# Antibody mutations at a helical site on an OmpH family protein

The helical surface of this bacterial OmpH family outer membrane protein mixes leucine, isoleucine and aromatic side chains with acidic and basic ones. An antibody must cover the nonpolar patches without leaving nearby charges buried and unpaired. All structures and effects described here came from computational prediction, and none was checked by experiment.

Target sequence: MKTILSLTAAFAFAATGATADTNTFQSIIGDAAKIQRDAQEISMQLKNKQPDFEAVKAKSEALSNDIKELRSDLAAFESTNPNLTGQQKKDWELVKTKAELLLIFSDQKNSLLSDGDVKKNRSMLRAYSDGIAKRAELLQQTAKRLSR

Starting antibody Fv: VH: EVQLQESGPSLVKPSQTLSLTCSVTGDSITNNWWSWIRKFPGNKLEYMGYIYDEDSIYYHPSLKSRISITRDTSKNQYYLQLNSVTTEDTATYYCASLNKDVWGAGTTVTVSS VL: DIVLTQSPATLSVTPGDSVSLSCRASQSIGYSLHWYQQKSHESPRLLIKYSDLLVSGIPSRFSGSGSGTDFTLSINSVETEDFGMYFCQQNYDLPFTFGGGTKLEIK

Modelled complex:
Amino acid sequence: MKTILSLTAAFAFAATGATADTNTFQSIIGDAAKIQRDAQEISMQLKNKQPDFEAVKAKSEALSNDIKELRSDLAAFESTNPNLTGQQKKDWELVKTKAELLLIFSDQKNSLLSDGDVKKNRSMLRAYSDGIAKRAELLQQTAKRLSR
Amino acid sequence: EVQLQESGPSLVKPSQTLSLTCSVTGDSITNNWWSWIRKFPGNKLEYMGYIYDEDSIYYHPSLKSRISITRDTSKNQYYLQLNSVTTEDTATYYCASLNKDVWGAGTTVTVSS
Amino acid sequence: DIVLTQSPATLSVTPGDSVSLSCRASQSIGYSLHWYQQKSHESPRLLIKYSDLLVSGIPSRFSGSGSGTDFTLSINSVETEDFGMYFCQQNYDLPFTFGGGTKLEIK
């Protein structure tokens, strides 16, 4: 059978039994703040007359790792909080959606970085980086609502 | 150069399952988003969902109860299944990678008795 | 869902005219608005990314502008190959959505 629901696969990877607490939300908020900062630094470097493209590449690796850590922390939260209801469930679904958008935008930016002439793609790299920063900001706002 | 091509039936009966294949050439399907998008009669476009890998799949909320998107990396293909179709599922179906700016040619599927 | 409203629905022009197509979002989407052209029997062709970034290989007579909720695609001196459908698309939030389209047709 080739049709396997993503929810079933997600349950196969859920491992922790810990209850939710404010530390879990703080980890998610902190992850998003790092992502926002990394994306802002990439955008600012690309505004320079002579951008340091080695610094852009290094920060892009850090950004990718921060998104991976965010996704890991989200998976841990979901496995320990399967019964969210009402507004908390709505906000949680929004957090997950915004995290998927971070991954999408980051992958699009990394594809542009690998396509050779980064000087030619400078404006698009900035647009993706600004989009990542804005998404990370919105994710933080939504995650803060969850922590209250 | 990345190319996408849809294949599958052009006619499906109501209540049956619509199954489409997207064949990808010119690049590996790993580490990228692969989408299904459909265009209804009347030129309305709907983003149906994507697959990145088995842990990162998105479905449009209106389709979530009956849609499945899967992939086979050994065949470099990804798939759409849409269960319990009605005449309202009549559309042209596209596979696409939005971050690579590439679309398949589209395949028109009619749902009719 | 973020609704994209395109206007006008149909725009009849003579080649050589300059035109503007509008797309309005139901909420602020920053710059996350993209423009596609679709001619009869073809798949969509991306023209503009992120409101104003011209895609490589697209003629410079195409340009985009706007942010937040209000976006414009401009075609300076329409050519005969420009007739067809134009769609805006947002990738600000899931589900991604498309506008209803503007048909650009010969007068």

Residues are numbered sequentially along each chain, not by an antibody scheme. H: and L: mark the heavy and light chains, and unprefixed residues belong to the target.

In the starting model, H:W33 lay across L103, I104 and D107, while H:Y50 and H:S56 hydrogen-bonded to E100. The light chain reached from T97 and L101 to M124, Y128 and R135. Each mutant was built on and compared with the current lead, initially this design.

## CDR-L2 and the polar contacts

The mutant H:I57->L / L:L53->E was strongly disfavored by the calculation. H:I57 had made no stable contact, whereas L:L53 had packed against S123 and M124. The mutant could not be placed reliably on the target. A carboxylate may suit the methionine surface poorly, although the heavy-chain mutation could also have contributed.

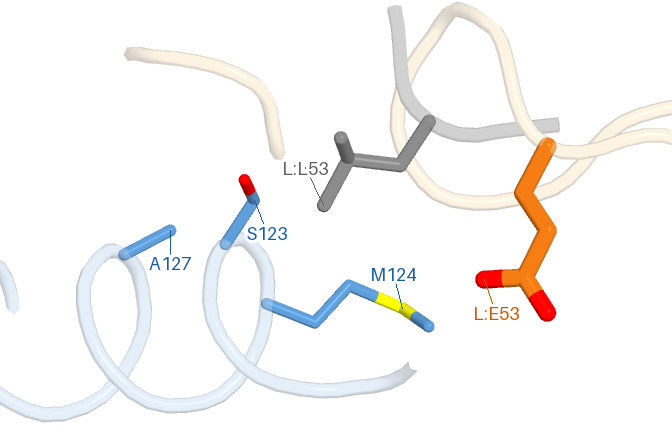
L:L53->E is shown near S123, M124 and A127, with the old side chain gray, the new one orange and target residues blue. Here and below, any dashes link polar atoms that lie close in one sampled model; the description keeps to bonds found in a majority of the models.

H:D55->R / L:Y92->D was computed to be favorable and became the current lead. L:D92 gave up the tyrosine's packing on R135 and L138, kept the backbone hydrogen bond to R135, and formed salt bridges with K134 and R135. H:D55 had only grazed R71, and H:R55 found no steady partner, but nearby H:D53 gained a salt bridge to R71. The gain could have come from either chain.

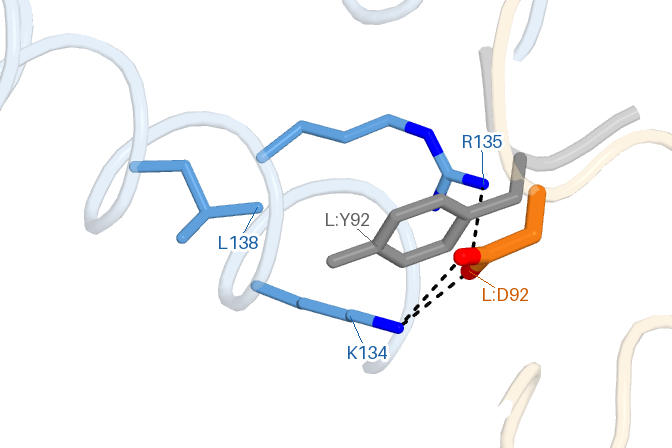
L:Y92->D is shown with K134, R135 and L138.

H:N99->Q / L:K49->R left predicted binding essentially unchanged and was not kept. H:N99 had hydrogen-bonded to D107 and packed on Q108, while the longer glutamine merely brushed I104 and D107. L:R49 lost the lysine's contacts with M124 and Y128, and L:N91 lost its backbone hydrogen bond to R135. Why these losses had no clear cost was not apparent.

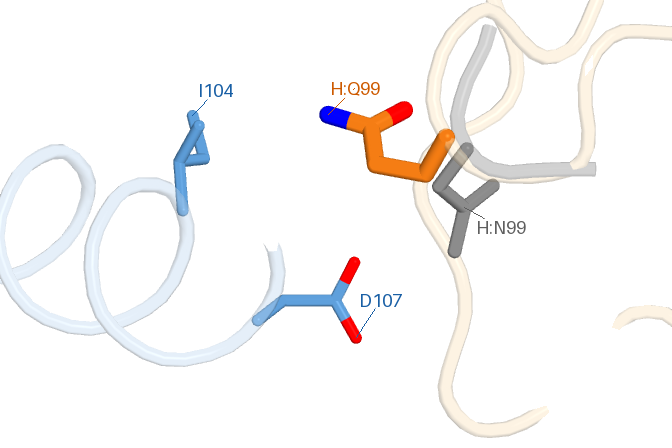
H:N99->Q is shown near I104 and D107, with the old binder superposed on the new pose.

For H:S56->V / L:F96->N, the computed effect was highly unfavorable, and no credible binding pose emerged. Valine lacks the hydroxyl with which H:S56 had bonded to E100, and asparagine is a small, polar substitute for the ring that had rested on L101. Either loss might have been responsible.

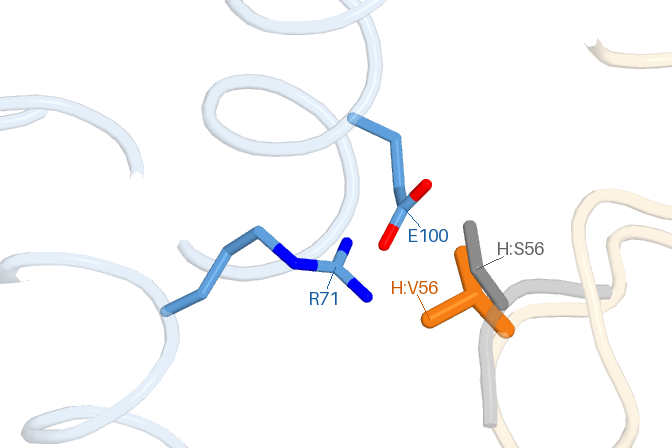
H:S56->V is shown near R71 and E100, with the mutant overlaid on the earlier pose.

L:L53->D was predicted to bind much more weakly. The leucine's packing on S123 and M124 gave way to a model with no dependable pose. Because this mutation stood alone, it supported the inference that a carboxylate is poorly tolerated here.

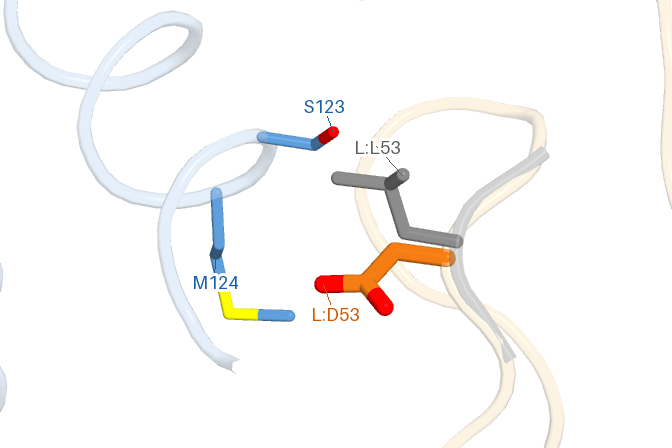
L:L53->D is shown beside S123 and M124, with the mutant placed on the earlier pose.

H:W33->F / L:L53->K was favored by the calculation and was carried forward. The smaller ring of H:F33 still covered L103, I104 and D107. L:K53 kept the packing on M124 and added a hydrogen bond to S123, suggesting that a long hydrocarbon stem with a distant amine can serve where the acids had not. The mutations were not separated, and the gain came despite the loss of polar contacts from L:K49 to Y128, L:N91 to R135 and L:D92 to K134.

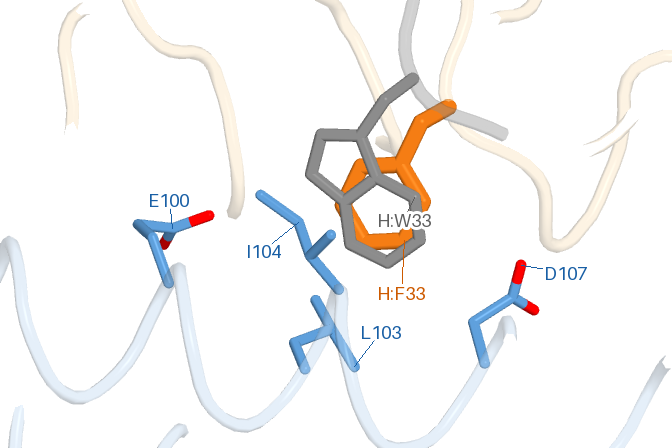
H:W33->F is shown with E100, L103, I104 and D107.

## CDR-H2 and CDR-L3 around E100

H:Y58->I / L:L94->I was predicted to bind more tightly and became the current lead. H:Y58 had lacked a steady contact, but H:I58 packed on E100. L:I94 also reached E100 while retaining T97 and L101, so the branched side chains may have fitted well around the glutamate's hydrocarbon portion.

The pose shifted as well, bringing H:Y52 onto R71, H:R55 onto A75 and L:Y31 onto M124. H:N99 left Q108, L:K49 left M124, and L:D93 lost its salt bridge to K98.

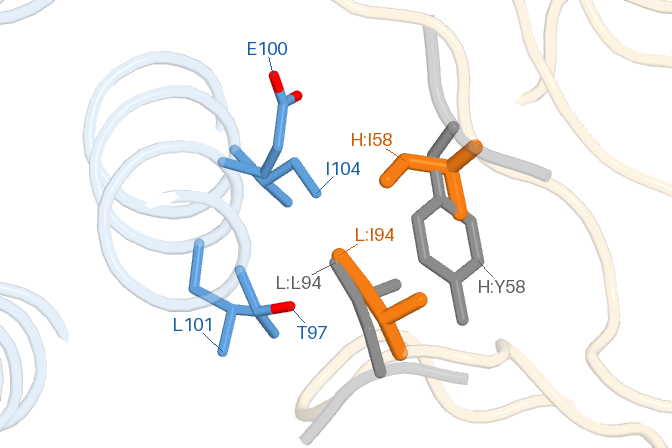
L:L94->I and H:Y58->I are shown with T97, E100, L101 and I104.

The calculation strongly disfavored H:Y52->R / L:D93->M. H:Y52 had packed on R71 and L103. The arginine kept L103 and formed a salt bridge with D107, but no longer contacted R71. Both L:D93 and L:M93 only skimmed L101. The new ion pair evidently did not offset the cost, which may have come from losing the aromatic ring.

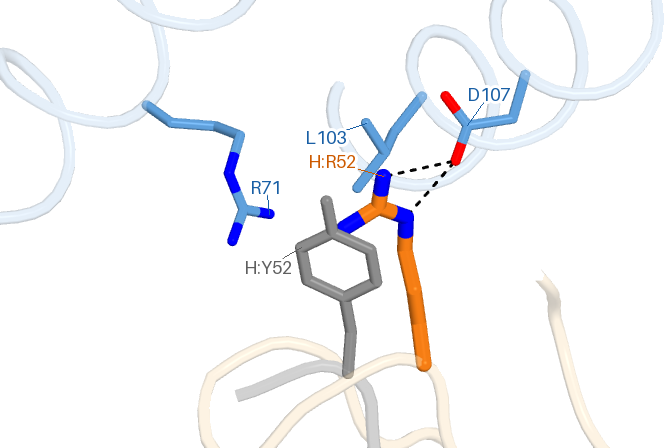
H:Y52->R is shown with R71, L103 and D107.

H:Y50->K / L:F96->W was computed to be very unfavorable and yielded no reliable pose. H:Y50 had hydrogen-bonded to E100 and packed on I104, where L:F96 now also rested. Lysine could in principle pair with E100 but offers no flat packing surface, and tryptophan may have been too bulky.

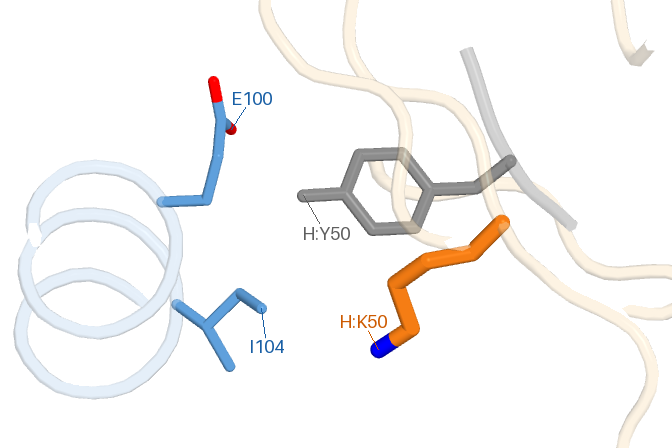
H:Y50->K is shown near E100 and I104.

## CDR-L1 and the other aromatic contacts

H:I58->L / L:Y31->Q was predicted to bind more weakly. H:I58 had packed on E100, and L:Y31 on M124 and A127, but neither replacement held a steady contact. L:Y50 also lost its packing on Q108, and L:K53 its hydrogen bond to N121. Side-chain shape thus seemed to matter, since leucine did not reproduce the contact of its isomer.

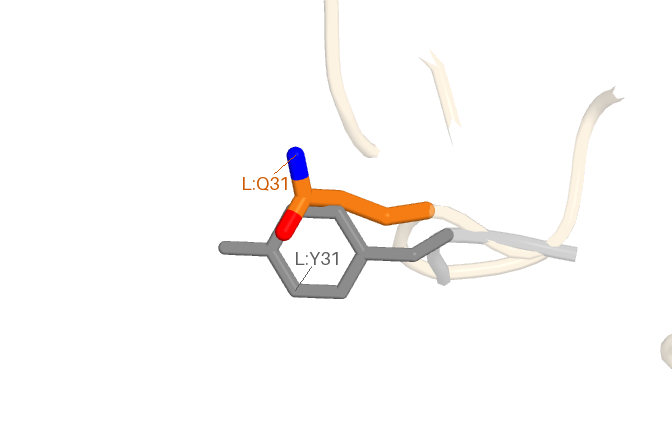
L:Y31->Q is shown with the old binder superposed on the new pose and no target residue close enough to draw.

H:I58->Y / L:Y31->N was disfavored by the calculation. The restored H:Y58 did not hold on to E100, and L:N31 barely reached A127. In a shifted pose, L:F96 gained L101, but contacts from H:R55 to A75, L:S32 to Y128 and L:Y50 to Q108 disappeared. As in the previous mutant, both positions changed together, so the penalty could not be divided between them.

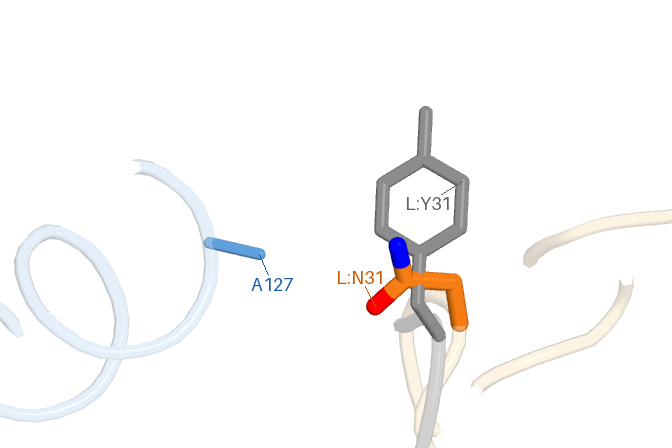
L:Y31->N is shown near A127, with the old binder overlaid on the new pose.

L:D92->Y was computed to be favorable, and this reversion became the current lead. Both residues packed on F105, but the tyrosine exchanged the salt bridge to R135 for a backbone hydrogen bond. L:S32 gained a backbone hydrogen bond to Y128 and L:N91 packed on Q108, while H:Y50 left I104 and L:I94 left L101. An aromatic ring probably suited F105 better in this pose. The earlier gain with aspartate may therefore have come from H:D55->R, or depended on the earlier pose.

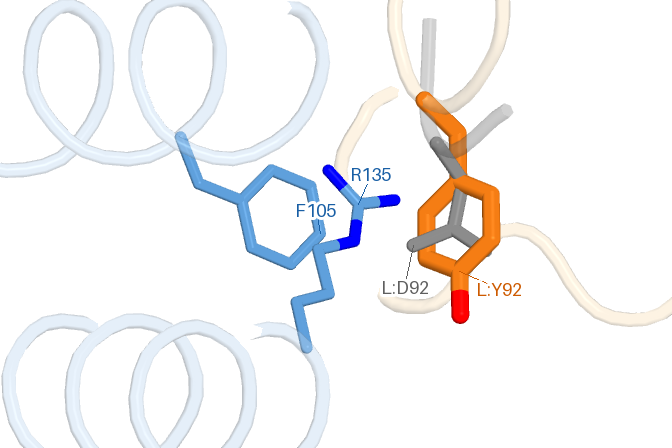
L:D92->Y is shown with F105 and R135.

H:Y52->N / L:Y31->T was predicted to bind far more weakly. H:N52 lost the tyrosine's packing on L103 and only grazed D107, while L:T31 held neither M124 nor A127. The pose moved, breaking the hydrogen bonds from H:Y50 to E100 and H:N99 to D107 and pulling H:R55 off A75. New packing by L:N91 on F105 and L:I94 on T97 and L101 apparently did not compensate.

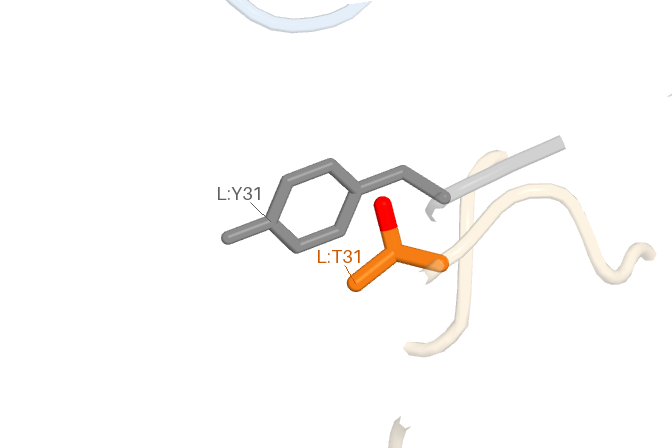
L:Y31->T is shown with the old binder laid over the new pose and no target residue within drawing range.

H:Y52->E / L:I94->M was heavily disfavored by the calculation, with no trustworthy pose. H:Y52 had packed on L103, and L:I94 on E100. Glutamate would bring a negative charge to a leucine contact flanked by acidic residues, although the more flexible methionine may have shared the blame.

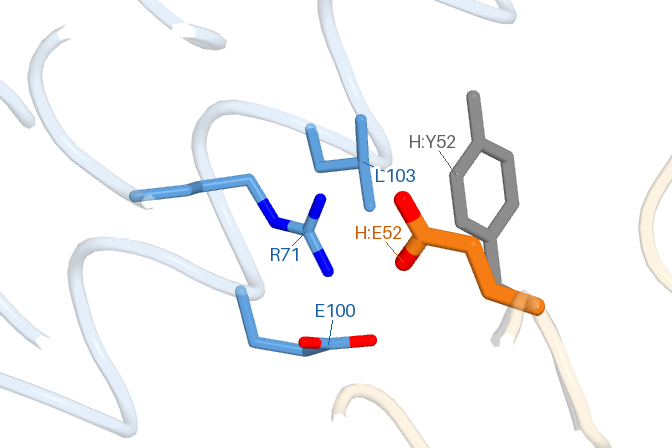
H:Y52->E is shown near R71, E100 and L103, with the mutant superposed on the earlier pose.

## The interface as a whole

The best design carried H:W33->F / H:D55->R / H:Y58->I / L:L53->K / L:L94->I, with L:Y92 restored. It was predicted to bind much more tightly than the starting antibody, and its interface was modelled with confidence.

Final antibody Fv: VH: EVQLQESGPSLVKPSQTLSLTCSVTGDSITNNFWSWIRKFPGNKLEYMGYIYDERSIIYHPSLKSRISITRDTSKNQYYLQLNSVTTEDTATYYCASLNKDVWGAGTTVTVSS VL: DIVLTQSPATLSVTPGDSVSLSCRASQSIGYSLHWYQQKSHESPRLLIKYSDKLVSGIPSRFSGSGSGTDFTLSINSVETEDFGMYFCQQNYDIPFTFGGGTKLEIK

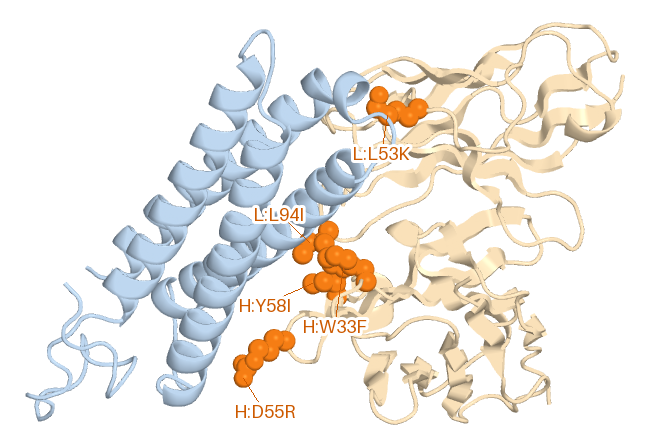
The final complex is shown with the target pale blue, the binder pale orange and side chains that differ from the start as orange spheres.

The predictions favored aromatic cover for the target's nonpolar patches: H:F33 and H:Y52 on L103, H:F33 and L:F96 on I104, L:Y92 on F105, L:Y31 on M124 and A127, and L:Y50 on L112 and Y128. Around E100, they favored hydroxyl donors at H:Y50 and H:S56, with branched nonpolar packing from H:I58 and L:I94. At the edges, the preferred design paired H:D53 with R71 and laid H:R55 against A75, while the long side chain of L:K53 packed on M124 and hydrogen-bonded to N121.

The calculations argued against an acid at L:53, and against mutants that replaced H:Y52 or L:Y31 with polar or charged residues or altered H:Y50, H:S56 or L:F96. Most of this evidence came from paired mutations, and only aspartate at L:53 and tyrosine at L:92 were tested alone. Within that limit, the predictions favored close packing with well-placed hydrogen bonds over salt bridges gained at the expense of an aromatic ring.